The target is an Smr domain-containing protein from Lentisphaerota, possibly just one domain of it. Its binding site spans one face of a helix, a neighbouring strand and nearby loops.

Target sequence: MSSKKNKKVMYHYDMELDLHGCNAEDAIVLLDRTILANENSSIMVIHGKGSGILRRAVRDFLKGNRFVRDVHYGEDINIIGADGITVVYTL

The starting binder is a 116-residue nanobody: EVQLVESGGGLVQPGRSLTLSCAASGFTFSGTFSGWYRQAPGKQRELVAAIYSRYTTYADSVKGRFTISRDNAKNSIYLQMNSLRPEDTALYYCAALLPGEIGPYWGQGTQVTVSS

Predicted starting complex, target first:
Amino acid sequence: MSSKKNKKVMYHYDMELDLHGCNAEDAIVLLDRTILANENSSIMVIHGKGSGILRRAVRDFLKGNRFVRDVHYGEDINIIGADGITVVYTL
Amino acid sequence: EVQLVESGGGLVQPGRSLTLSCAASGFTFSGTFSGWYRQAPGKQRELVAAIYSRYTTYADSVKGRFTISRDNAKNSIYLQMNSLRPEDTALYYCAALLPGEIGPYWGQGTQVTVSS
């Protein structure tokens, strides 16, 4: 764990985006628009576990997104909700 | 020509309420991702609330106090601001991200000042 008094754990977020109950099409539009609307920000995306379909769609969309600086998966950063959450850092 | 015209800003005492309005011309809010941003002196501009289809989202700092809504017949969006605090003081902008575009259209802003 690097230097942490500091950071293995990122809890700060500027915006919460709750995608529970969204079909994948609407969820991706919301995600896309929210990323563009929140420059230099952090977004806690709540997609849930379920069958993994929405989680996978969200995480696949984030790969290579030119407006995304970094992505932290909930299960890797020890936050409540774990693999039902993805944290997005925008440019 | 796309235009966004805000109104409803003003000086209010802490704990009071204000409603901001934004009327659009040149496009319709239905089908857009639209909302309200604010910028206080010395701070970055931040998204306060947004609406897309039936979905709304809010900055953590205003959740439970502010409510965004859309009236498609009037082609307008609104921000109801309750329990206002001095830290809500800012220039408030209406904005809309049209489908397929990467940058929003902006209004000119309306000032909200919360002070005794």

Residues are numbered sequentially along each chain, not by an antibody scheme, and belong to the binder unless identified as the target's. All structures and binding outcomes here are computed rather than measured. Each variant is built from the running best, initially the starting design, and only swaps in an improved variant are carried forward.

Problem 1. Evaluate the effect of L98D, in CDR3, on predicted affinity.

Solution. Predicted affinity decreases sharply. L98 hydrogen-bonds to target R33 through its backbone, which aspartate could also do, yet the variant cannot be placed reliably on the target. That contact does not explain the loss.

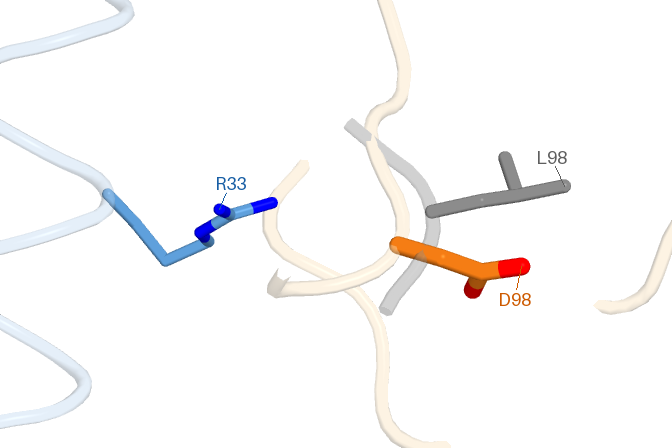
L98D laid onto the earlier pose, with the old side chain gray, the new one orange and target R33 blue. The close-ups each come from a single predicted structure, whose polar contacts are dashed; the description keeps to bonds found in a majority of the models.

Problem 2. Would the CDR2 variant T57I be expected to bind better or worse than the running best?

Solution. Neither; predicted binding is about the same. Threonine touches target M15 and hydrogen-bonds to the backbone of target E16. Isoleucine instead meets target L17, while I102 loses contact with target L36. The gain may offset the losses, and T57 stays.

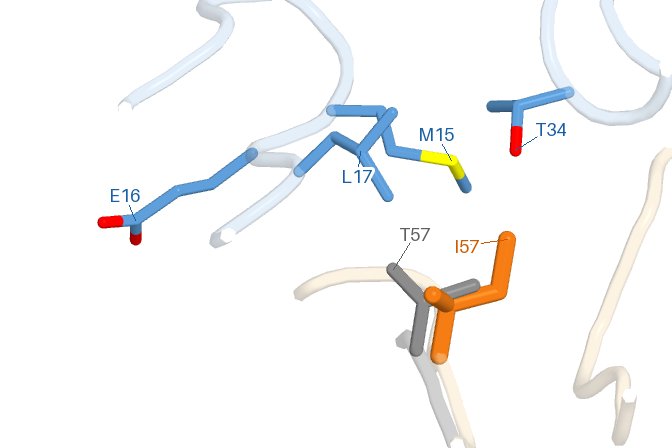
T57I with target M15, E16, L17 and T34.

Problem 3. What are Y52D, L97M and E101L together likely to do to binding?

Solution. They likely diminish it greatly. Y52 in CDR2 covers target V29 and L30. In CDR3, L97 rests against target R33 and L36, and E101's backbone hydrogen-bonds to target R33. No dependable pose emerges afterwards. Charge beside a hydrophobic patch is a plausible cost, but no swap is isolated.

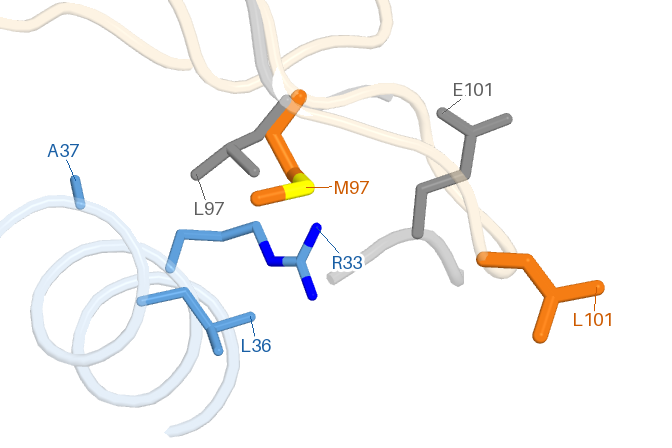
L97M and E101L laid onto the earlier pose, with target R33, L36 and A37.

Problem 4. If T57F, L97Y and E101W were the only differences from the running best, would predicted binding remain the same?

Solution. No, it is predicted to fall steeply. Large aromatics replace residues that meet the target's strand at M15 and E16 and its helix at R33 and L36. Crowding is possible, but the new pose is too uncertain to tell.

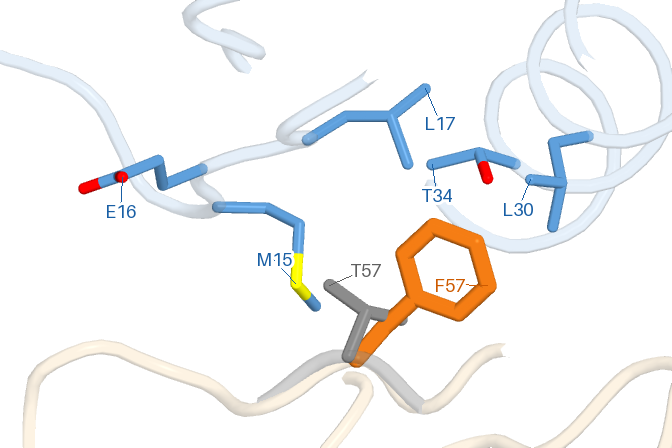
T57F laid onto the earlier pose, with target M15, E16, L17, L30 and T34.

Problem 5. Evaluate the effect of the CDR2 swaps R54E, Y55F and Y58L on predicted affinity.

Solution. Predicted affinity decreases. R54 grazes target G21 and D26, and Y58 grazes target M15 and E16. Y55 lies against target C22, D26 and L30, hydrogen-bonding to the aspartate. Phenylalanine lacks the hydroxyl for that bond, and E54 might repel target D26, though no reliable pose supports either explanation.

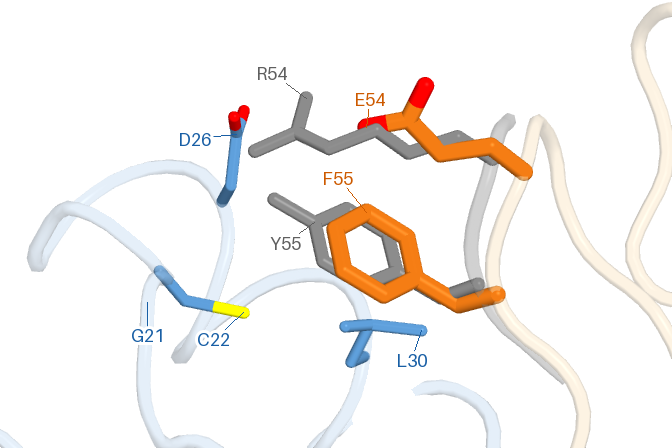
Y55F and R54E with target G21, C22, D26 and L30.

Problem 6. Would the Y52F variant be expected to bind better or worse than the running best?

Solution. Far worse, by prediction. Phenylalanine keeps the ring that covers target V29 and L30, yet the binder's placement becomes uncertain. The hydroxyl appears to matter in a way these contacts do not explain.

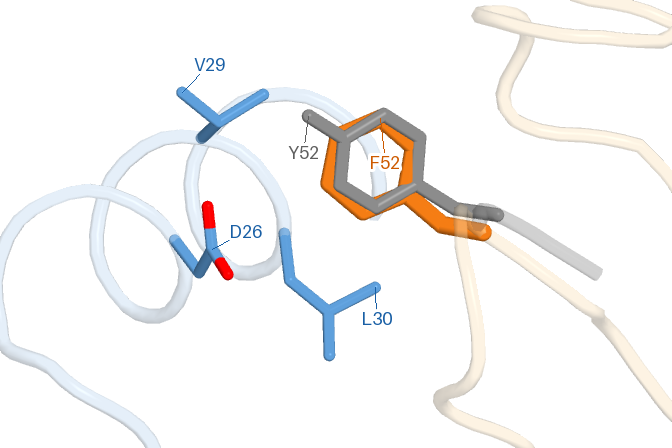
Y52F with target D26, V29 and L30.

Problem 7. What are Y55Q and Y58V likely to do to binding?

Solution. They likely weaken it severely. Glutamine removes the ring lying against target C22, D26 and L30, while valine replaces a residue at the interface's edge. Lost packing at position 55 is a reasonable guess, but the swaps come together and yield no trustworthy pose.

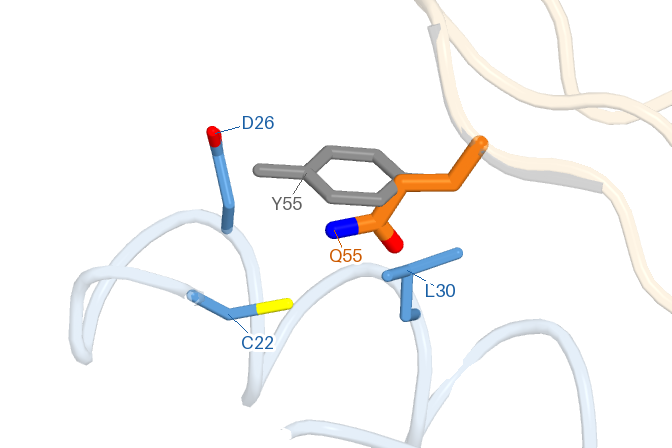
Y55Q laid onto the earlier pose, with target C22, D26 and L30.

Problem 8. If S53K, Y55F and T57I were the only differences from the running best, would predicted binding remain the same?

Solution. No, it is predicted to increase. S53 in CDR2 has no steady partner, whereas K53 forms a salt bridge with target D26. F55 keeps target C22 and L30 but loses the hydrogen bond. I57 trades threonine's hydrogen bond for contact with target L17 as well as M15, and L97 leaves target L36. Since T57I alone changes little, the salt bridge is a plausible contributor, though never tested alone. All three swaps are carried forward.

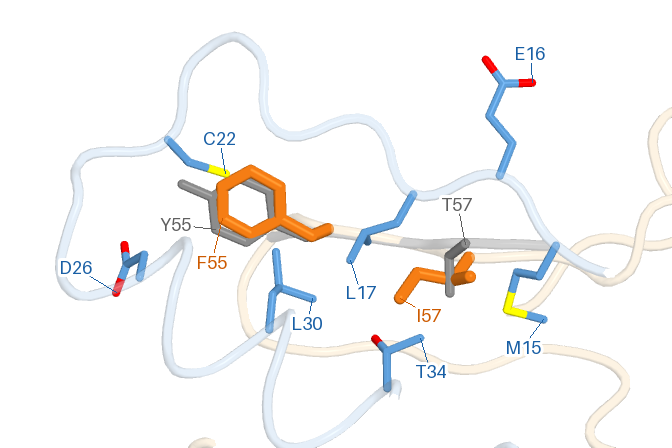
Y55F and T57I with target M15, L17, C22, D26 and L30.

Problem 9. Evaluate the effect of L97F on predicted affinity.

Solution. Predicted affinity increases. Leucine here touches target R33, while phenylalanine reaches target L36 and A37. The broader side chain probably covers this nonpolar end of the helix better, outweighing the loss of L98's backbone bond to target R33. F97 joins the running best.

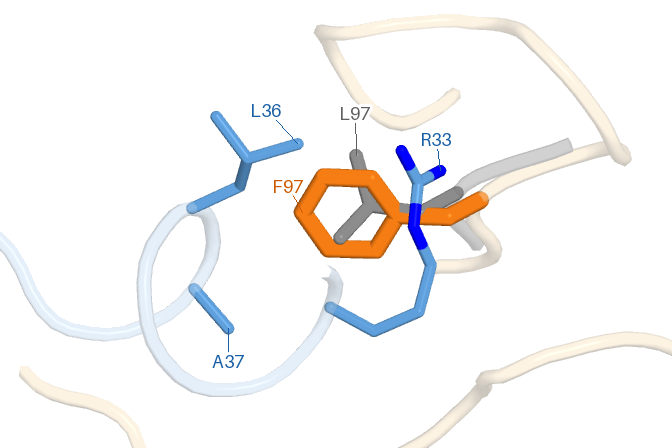
L97F with target R33, L36 and A37.

Problem 10. Would the Y52L variant be expected to bind better or worse than the running best?

Solution. It is predicted to bind much worse. Leucine seems a chemical match for target V29 and L30, which tyrosine covers, but no convincing pose results. Hydrophobicity alone is apparently insufficient here.

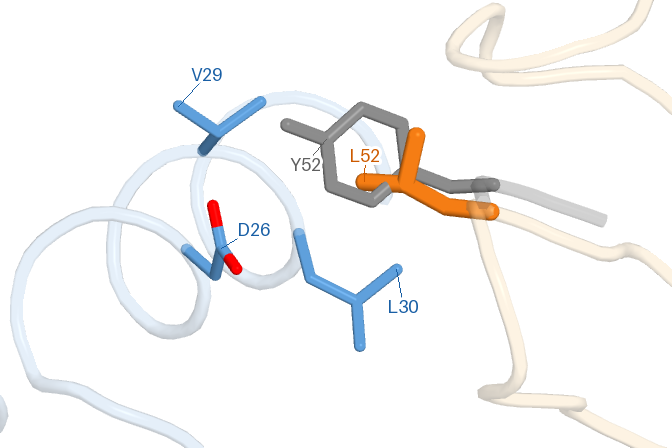
Y52L with target D26, V29 and L30.

Problem 11. What's Y58T likely to do to binding?

Solution. Likely nothing. Both side chains only brush target M15 and E16, so the ring seems to contribute little. The running best keeps Y58.

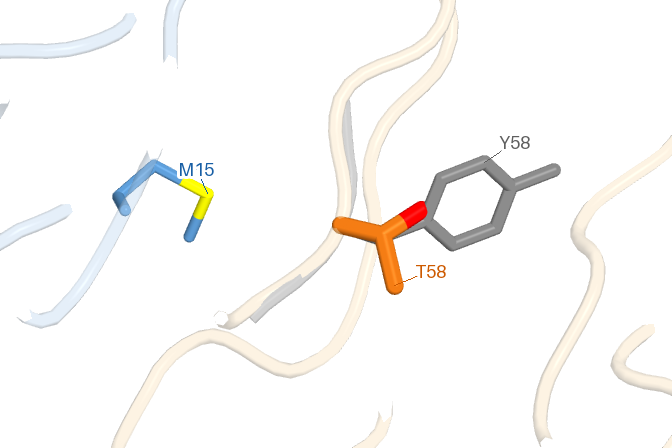
Y58T with target M15.

Problem 12. If T32V, I57V and I102A were the only changes, would predicted binding remain the same?

Solution. No, it is predicted to decrease. Position 32 in CDR1 has no steady contact either way. I57 touches target M15 and T34, whereas V57 touches target M15 and L17. Position 102 in CDR3 still skims target L36 but no longer R66. Elsewhere, R54 gains a hydrogen bond to target G21's backbone, F33 leaves target A37, and E101 loses its bond to target R33. A looser hold on the helix may be responsible, but no single swap can be blamed.

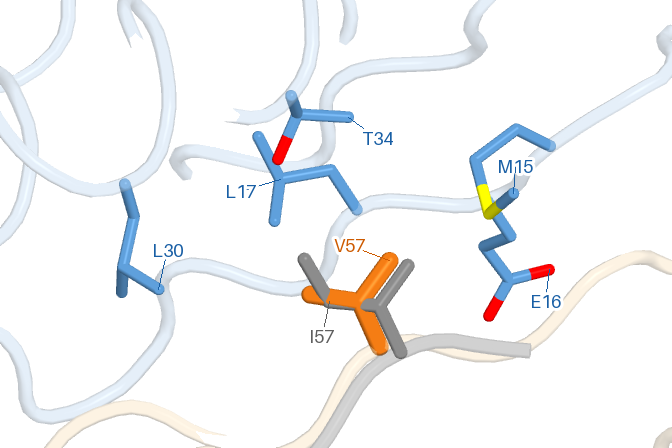
I57V with target M15, E16, L17, L30 and T34.

Problem 13. Evaluate the effect of F33G, in CDR1, on predicted affinity.

Solution. Predicted affinity drops sharply. F33 spans target L30, R33 and A37 along the helix. Glycine probably leaves a gap and a more flexible loop, although the variant's placement is unresolved.

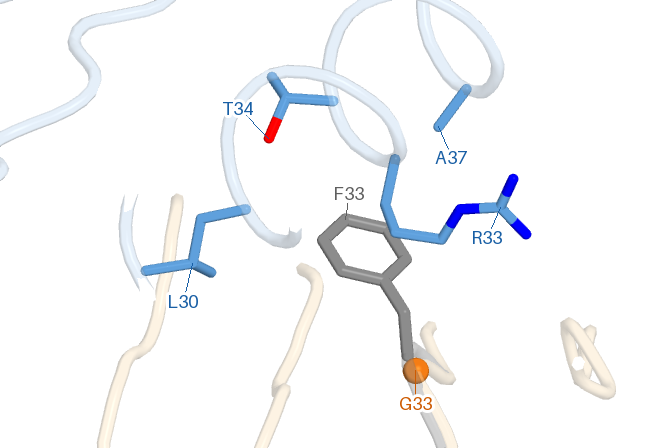
F33G laid onto the earlier pose, with target L30, R33, T34 and A37.

Problem 14. Would a variant with Y52F, K53S and I57T be expected to bind better or worse than the running best?

Solution. Far worse, according to the prediction. The swaps remove Y52's hydroxyl, the salt bridge to target D26 and the isoleucine against target M15 and T34, leaving no credible pose. Y52F is damaging by itself in the starting design and may suffice here.

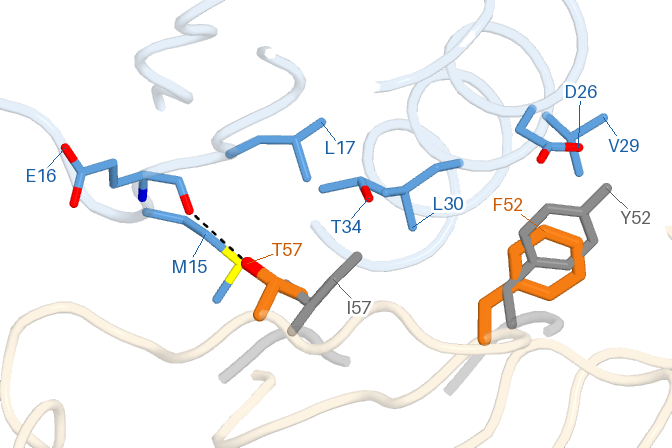
I57T and Y52F with target M15, L17, D26, V29, L30 and T34.

Problem 15. What are F33D, F55R and Y58V likely to do to binding?

Solution. They likely diminish it. Both phenylalanines rest on target L30 and its neighbours. The variant adopts a different pose, with salt bridges from D33 to target R33 and from R55 to target E39, while V58 has no steady contact. The new charge pairs apparently cannot replace the aromatic packing.

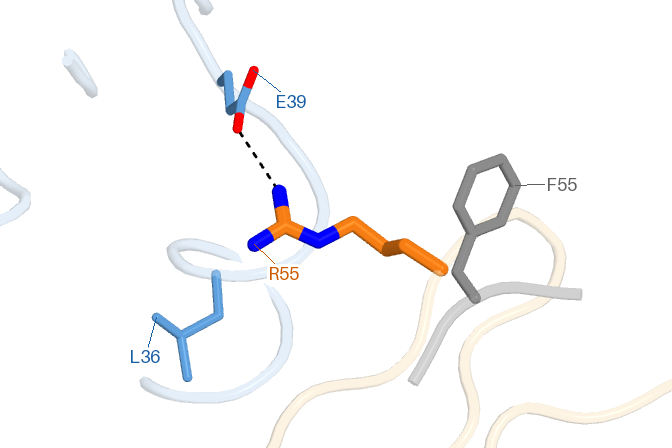
F55R with target L36 and E39, the earlier binder laid onto the variant's pose.

Problem 16. If F55Y and A59I were the only differences from the running best, would predicted binding remain the same?

Solution. No, it is predicted to rise. Y55 keeps the contacts with target C22, D26 and L30 and restores the hydrogen bond to the aspartate. A59 in CDR2 grazes target D14 and M15, whereas I59 has no steady partner. Elsewhere, F33 leaves target A37, I57 leaves target T34, and D60 loses a backbone bond to target D14. The hydroxyl is a plausible source of the gain, but an indirect effect of I59 cannot be excluded. Both swaps are kept.

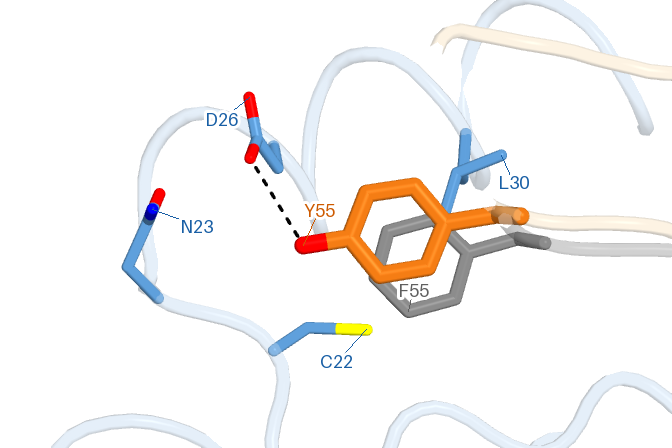
F55Y with target C22, N23, D26 and L30.

Problem 17. Evaluate the effect of E101W on predicted affinity.

Solution. Predicted affinity decreases greatly. Tryptophan leans on target R33 where glutamate's backbone makes a hydrogen bond. F97 loses target L36 and A37, and framework Y37 loses its bond to target A37's backbone. The bulky ring may push these neighbours off the helix.

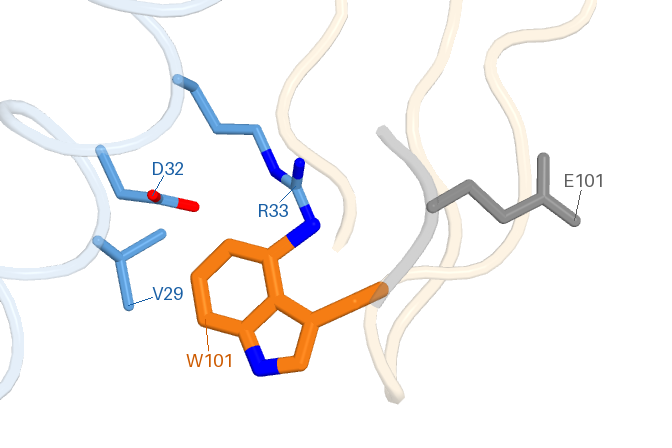
E101W with target V29, D32 and R33.

Problem 18. Would L98D, made on the present running best, be expected to bind better or worse?

Solution. Far worse, by prediction. Both residues only skim target R33. Y52 gains a hydrogen bond to target D26, but Y37's bond and F97's contact with target A37 disappear, as does framework L47's contact with target N38. The cost seems indirect, perhaps through a reshaped CDR3.

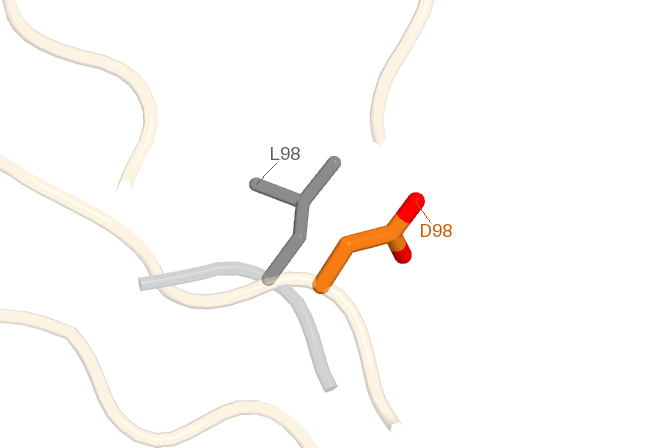
L98D, with no target residue close enough to be drawn.

The best design overall is the variant from Problem 16. It differs from the start by S53K, T57I, A59I and L97F and is predicted to bind far better, with moderate confidence in the modelled interface.

Final sequence: EVQLVESGGGLVQPGRSLTLSCAASGFTFSGTFSGWYRQAPGKQRELVAAIYKRYTIYIDSVKGRFTISRDNAKNSIYLQMNSLRPEDTALYYCAAFLPGEIGPYWGQGTQVTVSS

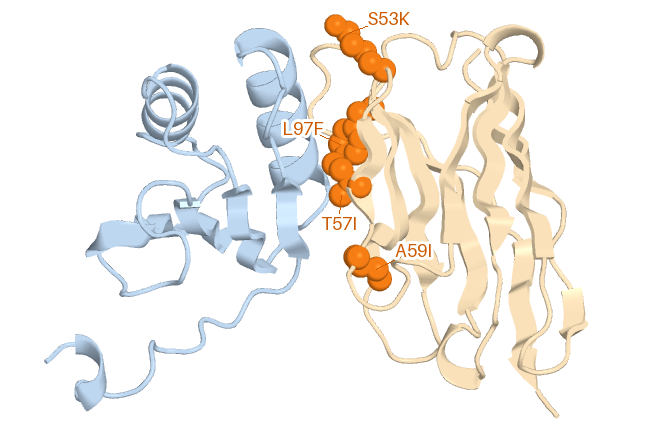
The final complex, with the target pale blue, the binder pale orange and side chains that differ from the start as orange spheres.

The predictions favor aromatic cover along the target's helix: F33 over target L30 and R33, Y52 over target V29 and L30, and F97 over target R33, L36 and A37. Around target D26, they favor a positive charge at 53 alongside a hydrogen-bonding tyrosine at 55, though neither is tested alone. Position 57 accepts threonine or isoleucine against the strand, and position 58 tolerates threonine. The interface is completed by Y37 and L47 at target A37 and N38, K63's salt bridge with target E16, E101's backbone bond to target R33, and I102 against target F67.

The predictions disfavor every tested replacement of Y52, even phenylalanine, as well as stripping the ring from position 33, aspartate at 98 and tryptophan at 101.